The target was a four-helix bundle protein from Bacteroidota.

Target sequence: MFDFEKLHVYSRTKEYNKKVTDLISISNYNRTTKDQLRRASLSILLNIAEGSGRFTNPDRRKFYIISRGSIFECIAIFDYLHYINQLDKVQFDLFYKELEEISKMLYTMIKRLS

Starting binder: SRPVTEDDIRRRVDELSAELSREFGVPLAEVQRLAQPALSAFLAALEDGLITDIRQFDQVFAEWQGAQRAQVAERAAQ

Nothing here was measured; all structures and binding effects were computed predictions.

## Mutant 1

Binder Asp48, salt-bridged to target Lys14, was changed to Asn, and Leu50, resting on the same lysine, to Ala. Computed binding went down from the start. The mutant could not be placed reliably, so its contacts offered no explanation.

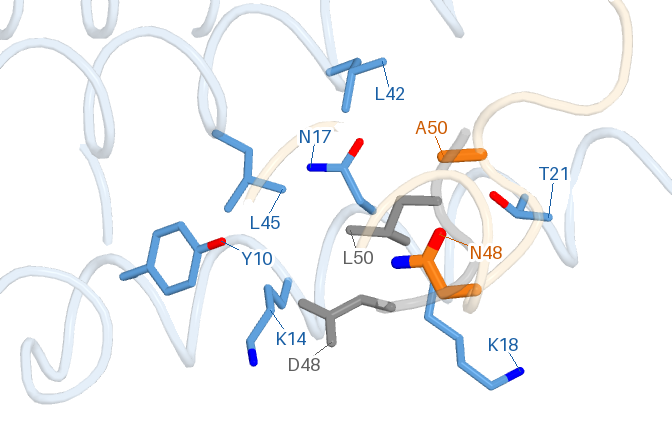
Asp48 to Asn and Leu50 to Ala near target Lys14, Asn17 and Leu45, with old side chains gray, new ones orange and target residues blue. Here and below, any dashes link polar atoms that lie close in one sampled model; the discussion ignores those that don't recur across predictions.

## Mutant 2

Binder Ala38, which only grazed target Glu50, was changed to Arg. The modelled interface improved greatly, and the change was kept. The arginine lay against target Leu46, hydrogen-bonded to Asn47 and salt-bridged to Glu50, so both length and charge probably helped.

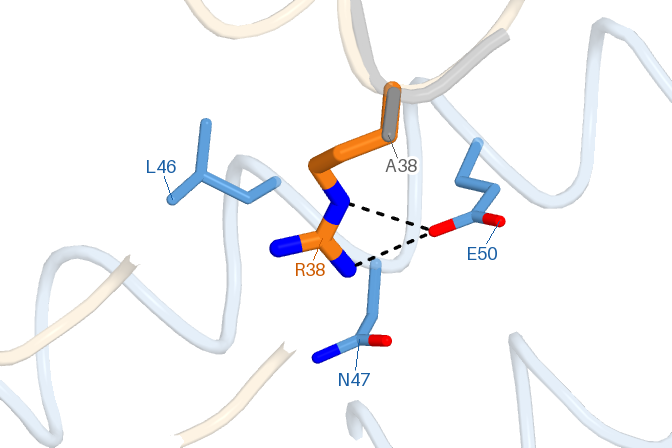
Ala38 to Arg beside target Leu46, Asn47 and Glu50.

## Mutant 3

Binder Leu50 was changed to Asn. This loop leucine had touched target Lys14 and Asn17, with a backbone hydrogen bond to target Arg38. The mutant ranked far worse than the best design so far. Asparagine met target Leu45 instead, and was probably too short and polar to replace leucine's packing.

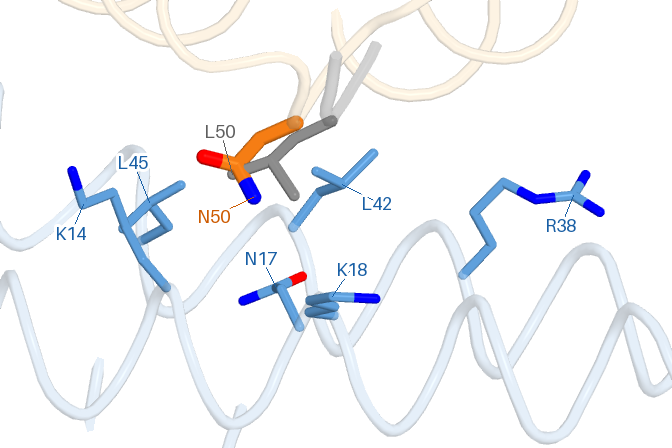
Leu50 to Asn among target Lys14, Asn17, Arg38 and Leu45.

## Mutant 4

Binder Ala44, against target Phe2 and Phe4, was changed to Ser, and Gln71, hydrogen-bonded to target Arg54, to Arg. The modelled interface deteriorated. Serine traded target Phe2 for a hydrogen bond to Tyr10, while arginine paired with target Asp59 but lay against Arg54. Lost packing or charge repulsion may have outweighed the new bonds.

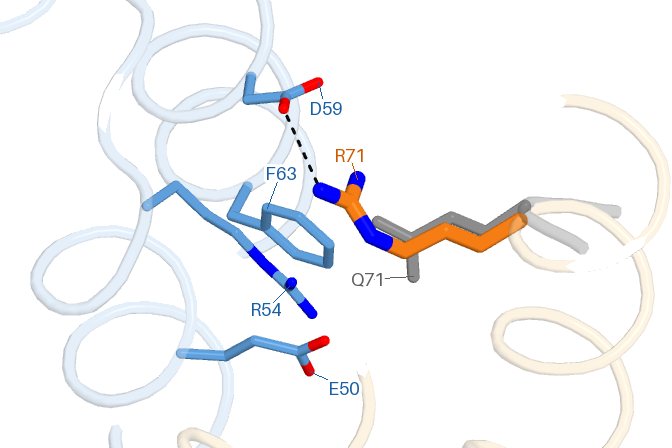
Gln71 to Arg near target Arg54 and Asp59.

## Mutant 5

Binder Ala41 to Ile was combined with Gln71 to Phe. The alanine had skimmed target Phe4, Leu46 and Ala49; the glutamine had bonded to target Arg54. Computed binding went down sharply. Isoleucine packed against all three and target Glu50, and phenylalanine against target Arg54 and Phe63. However, binder Pro37 lost its packing, suggesting that added bulk displaced helix 2.

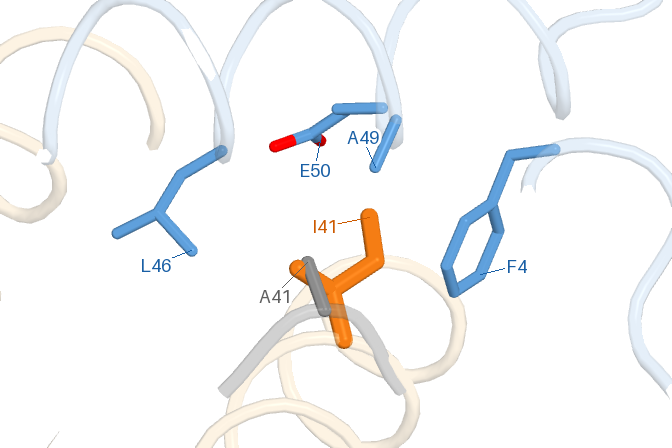
Ala41 to Ile facing target Phe4, Leu46, Ala49 and Glu50.

## Mutant 6

Binder Ala44, on target Phe2 and Phe4, was changed to Gly, and Leu50, on target Lys14 and Asn17, to Ala. The pair ranked far worse. Both smaller residues scarcely reached the target, making lost nonpolar contact a likely cause.

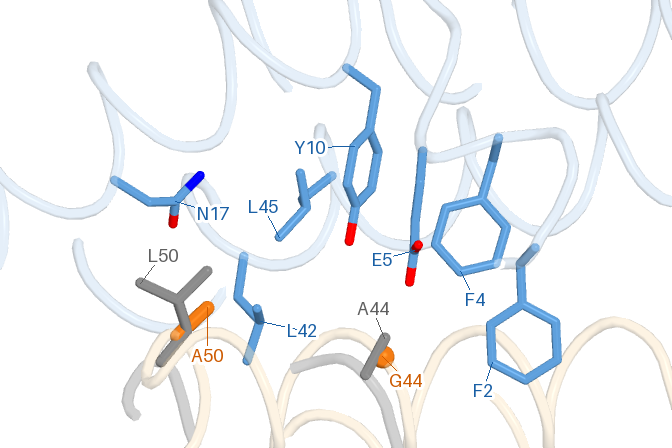
Ala44 to Gly and Leu50 to Ala near target Phe2, Phe4 and Asn17.

## Mutant 7

Binder Ala44, on target Phe2 and Phe4, was changed to Lys, and Gln56, on target Arg38 and Leu42, to Leu. Computed binding went up, and both changes were carried forward. Lysine retained target Phe4 and salt-bridged to Glu5, while leucine offered glutamine's partners a nonpolar surface. Binder Thr52 and Asp53 also gained polar bonds to target Arg38. Either change could have been responsible.

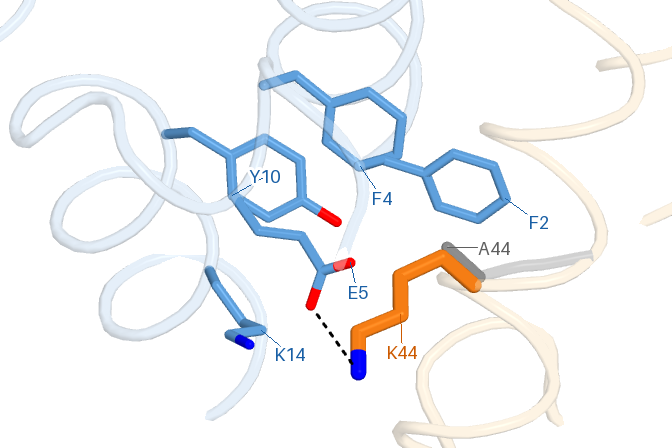
Ala44 to Lys near target Phe4, Glu5 and Lys14.

## Mutant 8

Binder Gln36, which had no lasting target contact, was changed to Arg, and Gln71, bonded to target Arg54, to Phe. Against the best design so far, this ranked worse. The arginine stayed unengaged, and phenylalanine touched target Arg54, Asp59 and Phe63. Binder Gln59 lost hold of target Asp35, though the contacts gave no clear cause.

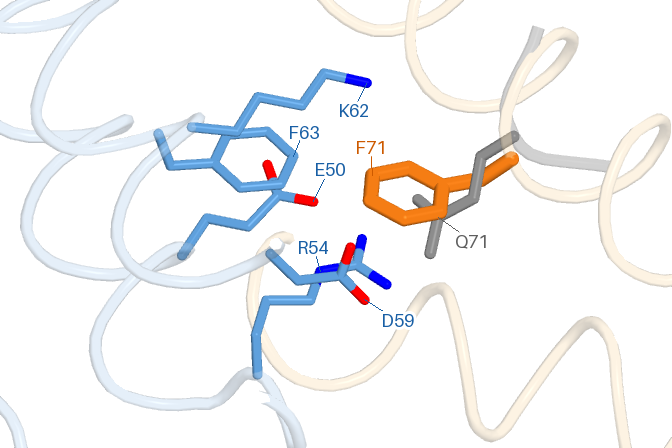
Gln71 to Phe beside target Arg54, Asp59 and Phe63.

## Mutant 9

In binder helix 3, Val60, nestled among target Arg39, Leu42 and Leu46, was changed to Trp. Computed binding fell steeply. No dependable bound arrangement emerged; the indole ring was presumably too large for this space.

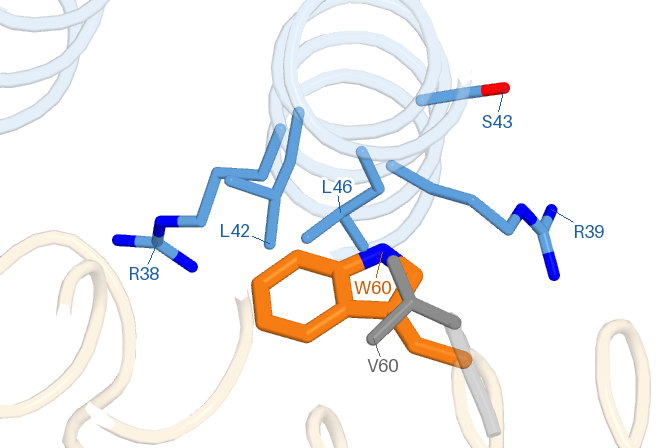
Val60 to Trp among target Arg39, Leu42 and Leu46.

## Mutant 10

Binder Leu56, on target Arg38 and Leu42, was changed to Glu, and Val60, on target Arg39, Leu42 and Leu46, to Tyr. The modelled interface deteriorated badly. Glutamate only brushed target Arg38 despite their opposite charges, and tyrosine lost target Leu46. This patch appeared to prefer well-fitted aliphatic side chains.

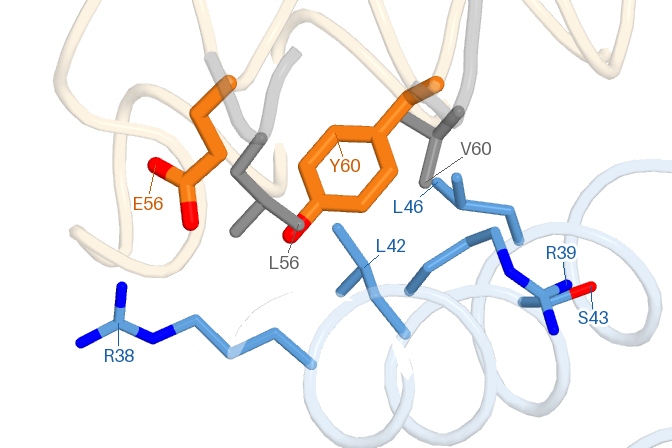
Leu56 to Glu and Val60 to Tyr facing target Arg38, Arg39, Leu42 and Leu46.

## Mutant 11

Binder Arg38, which engaged target Leu46, Asn47 and Glu50, was changed to Lys, and binder Asp53, salt-bridged to the target's own Arg38, to Asn. The mutant ranked far worse. Neither replacement held a consistent contact. Lysine lacks arginine's broad hydrogen-bonding group and asparagine lacks aspartate's charge, so either loss may have mattered.

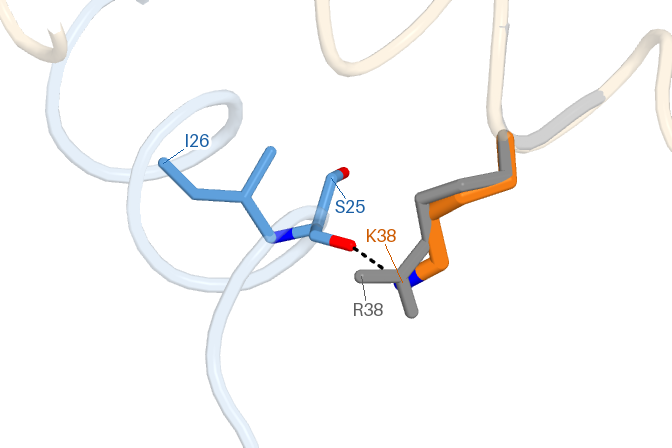
Binder Arg38 to Lys with target Ser25 and Ile26, the earlier binder superimposed on the mutant's pose.

## Mutant 12

Binder Arg55, salt-bridged to target Asp35 beside Arg31, was changed to Glu, and binder Gln71, bonded to target Arg54, to Leu. Computed binding stayed about level, and neither change was kept. Both new residues made only glancing contact, suggesting that the lost bonds were dispensable or that opposing effects cancelled.

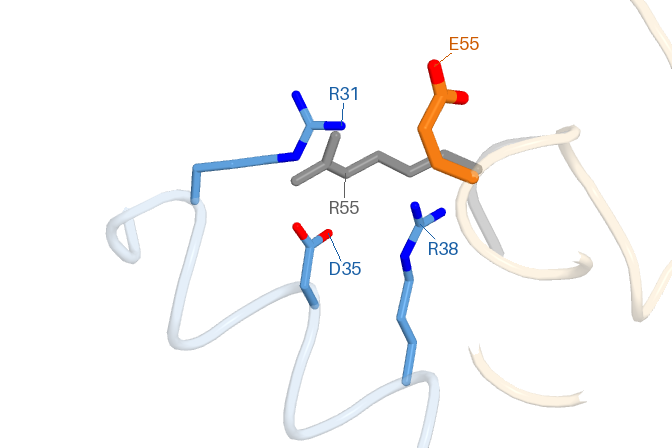
Arg55 to Glu near target Arg31, Asp35 and Arg38.

## Mutant 13

Binder Ile51, a loop residue just reaching target Leu42, was changed to Leu, as was binder Gln71, the partner of target Arg54. The modelled interface improved, making this the best design so far. Leu51 settled against target Leu42, and Leu71 against target Phe63. Better nonpolar packing was the likely reason, though neither change was tested alone.

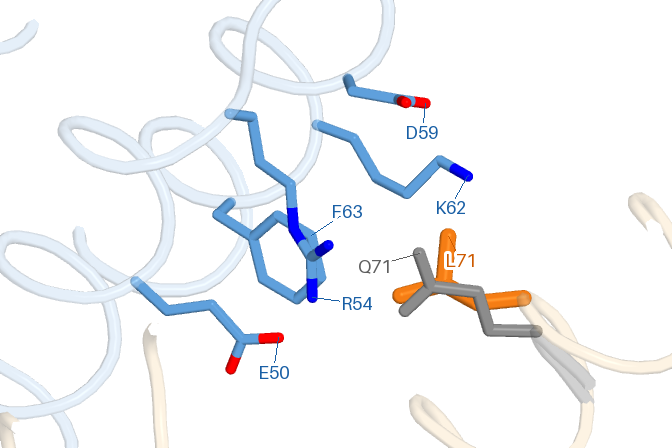
Gln71 to Leu near target Arg54 and Phe63.

## Mutant 14

Binder Pro37, against target Glu50 and Gly53, was changed to Ala, and Gln59, against target Asp35 and Arg39, to Glu. A large drop in computed binding followed. Alanine kept proline's partners, while glutamate put negative charge beside target Asp35. Repulsion was a plausible cause, but losing proline's rigid ring could also have contributed.

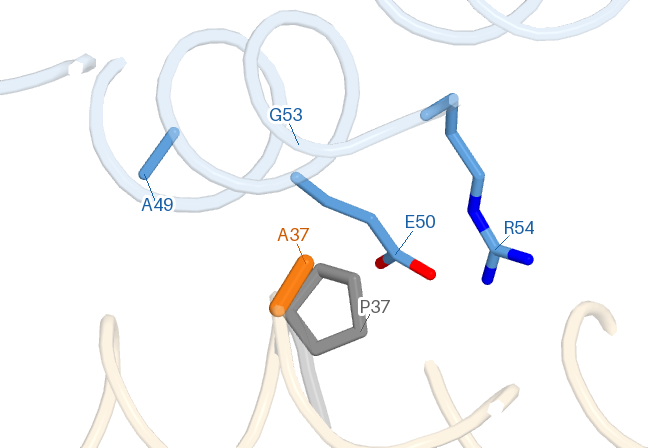
Pro37 to Ala beside target Glu50 and Gly53.

## Mutant 15

Binder Ser40, on target Phe2, was changed to Glu, and Leu71, on target Phe63, to Phe. The ranking was essentially unchanged, so the pair was left out. Glutamate still touched target Phe2, and phenylalanine added target Arg54 and Lys62 without evident net benefit.

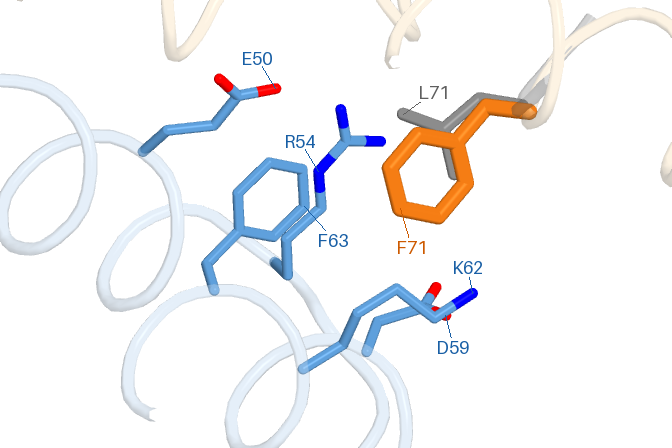
Leu71 to Phe among target Arg54, Lys62 and Phe63.

## Mutant 16

In binder helix 2, Asp48, salt-bridged to target Lys14, was changed to Met. Computed binding went down. Methionine still lay against the lysine but could not pair with its charge, suggesting that the salt bridge mattered.

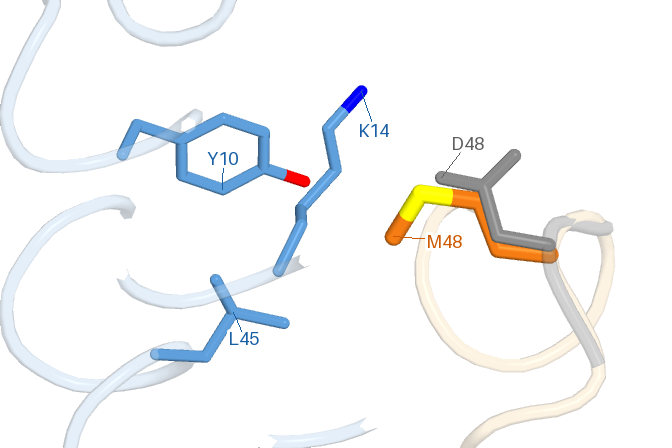
Asp48 to Met near target Tyr10, Lys14 and Leu45.

## Mutant 17

Binder Leu51, on target Leu42, was changed to Lys, and Leu56, on target Arg38, Arg39 and Leu42, to Phe. The modelled interface deteriorated severely. Phenylalanine kept the same partners, but lysine disengaged, and binder Asp48 and Leu50 lost packing around target Lys14. Charge or bulk may have shifted the loop.

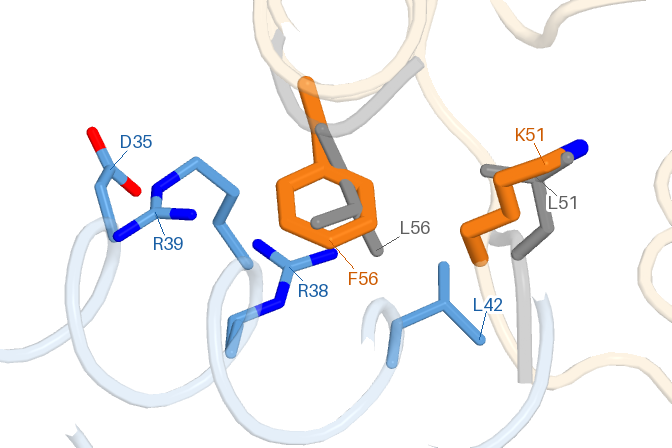
Leu51 to Lys and Leu56 to Phe near target Arg38, Arg39 and Leu42.

## What the predictions favored

Mutant 13 was the best overall, ranking far better than the start with a confidently modelled interface. It carried Ala38 to Arg, Ala44 to Lys, Ile51 to Leu, Gln56 to Leu and Gln71 to Leu.

Final binder: SRPVTEDDIRRRVDELSAELSREFGVPLAEVQRLAQPRLSAFLKALEDGLLTDIRLFDQVFAEWQGAQRALVAERAAQ

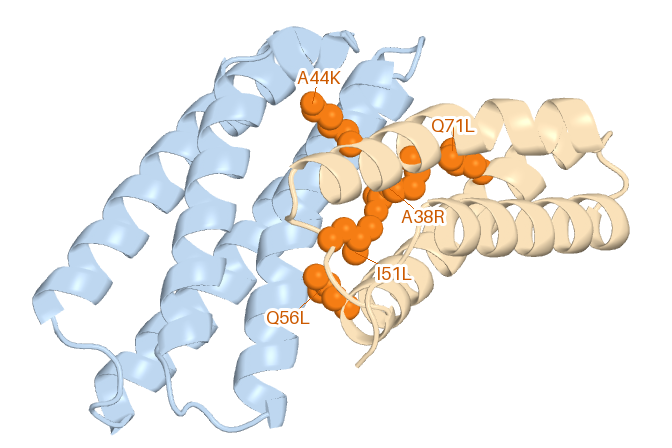
The final complex, with the target pale blue, the binder pale orange and side chains differing from the start as orange spheres.

The predictions favored aliphatic packing flanked by matched charges. Binder Leu51, Leu56 and Val60 covered the patch around target Leu42 and Leu46, and binder Leu50 lay on target Lys14 and Asn17. The best-supported charges were binder Arg38, facing target Glu50, and binder Asp48, facing target Lys14. Binder Lys44, Asp53 and Glu63 also paired with target Glu5, Arg38 and Arg39, respectively, although their separate contributions were untested. Binder position 71 appeared less demanding, with leucine on target Phe63 as one option.

The predictions disfavored aromatic bulk at binder position 60, a small or polar residue at 50, and loss of the acid at 48. Evidence from paired changes alone also argued against bulk at 41, lysine at 38 or 51, and glutamate at 56 or 59.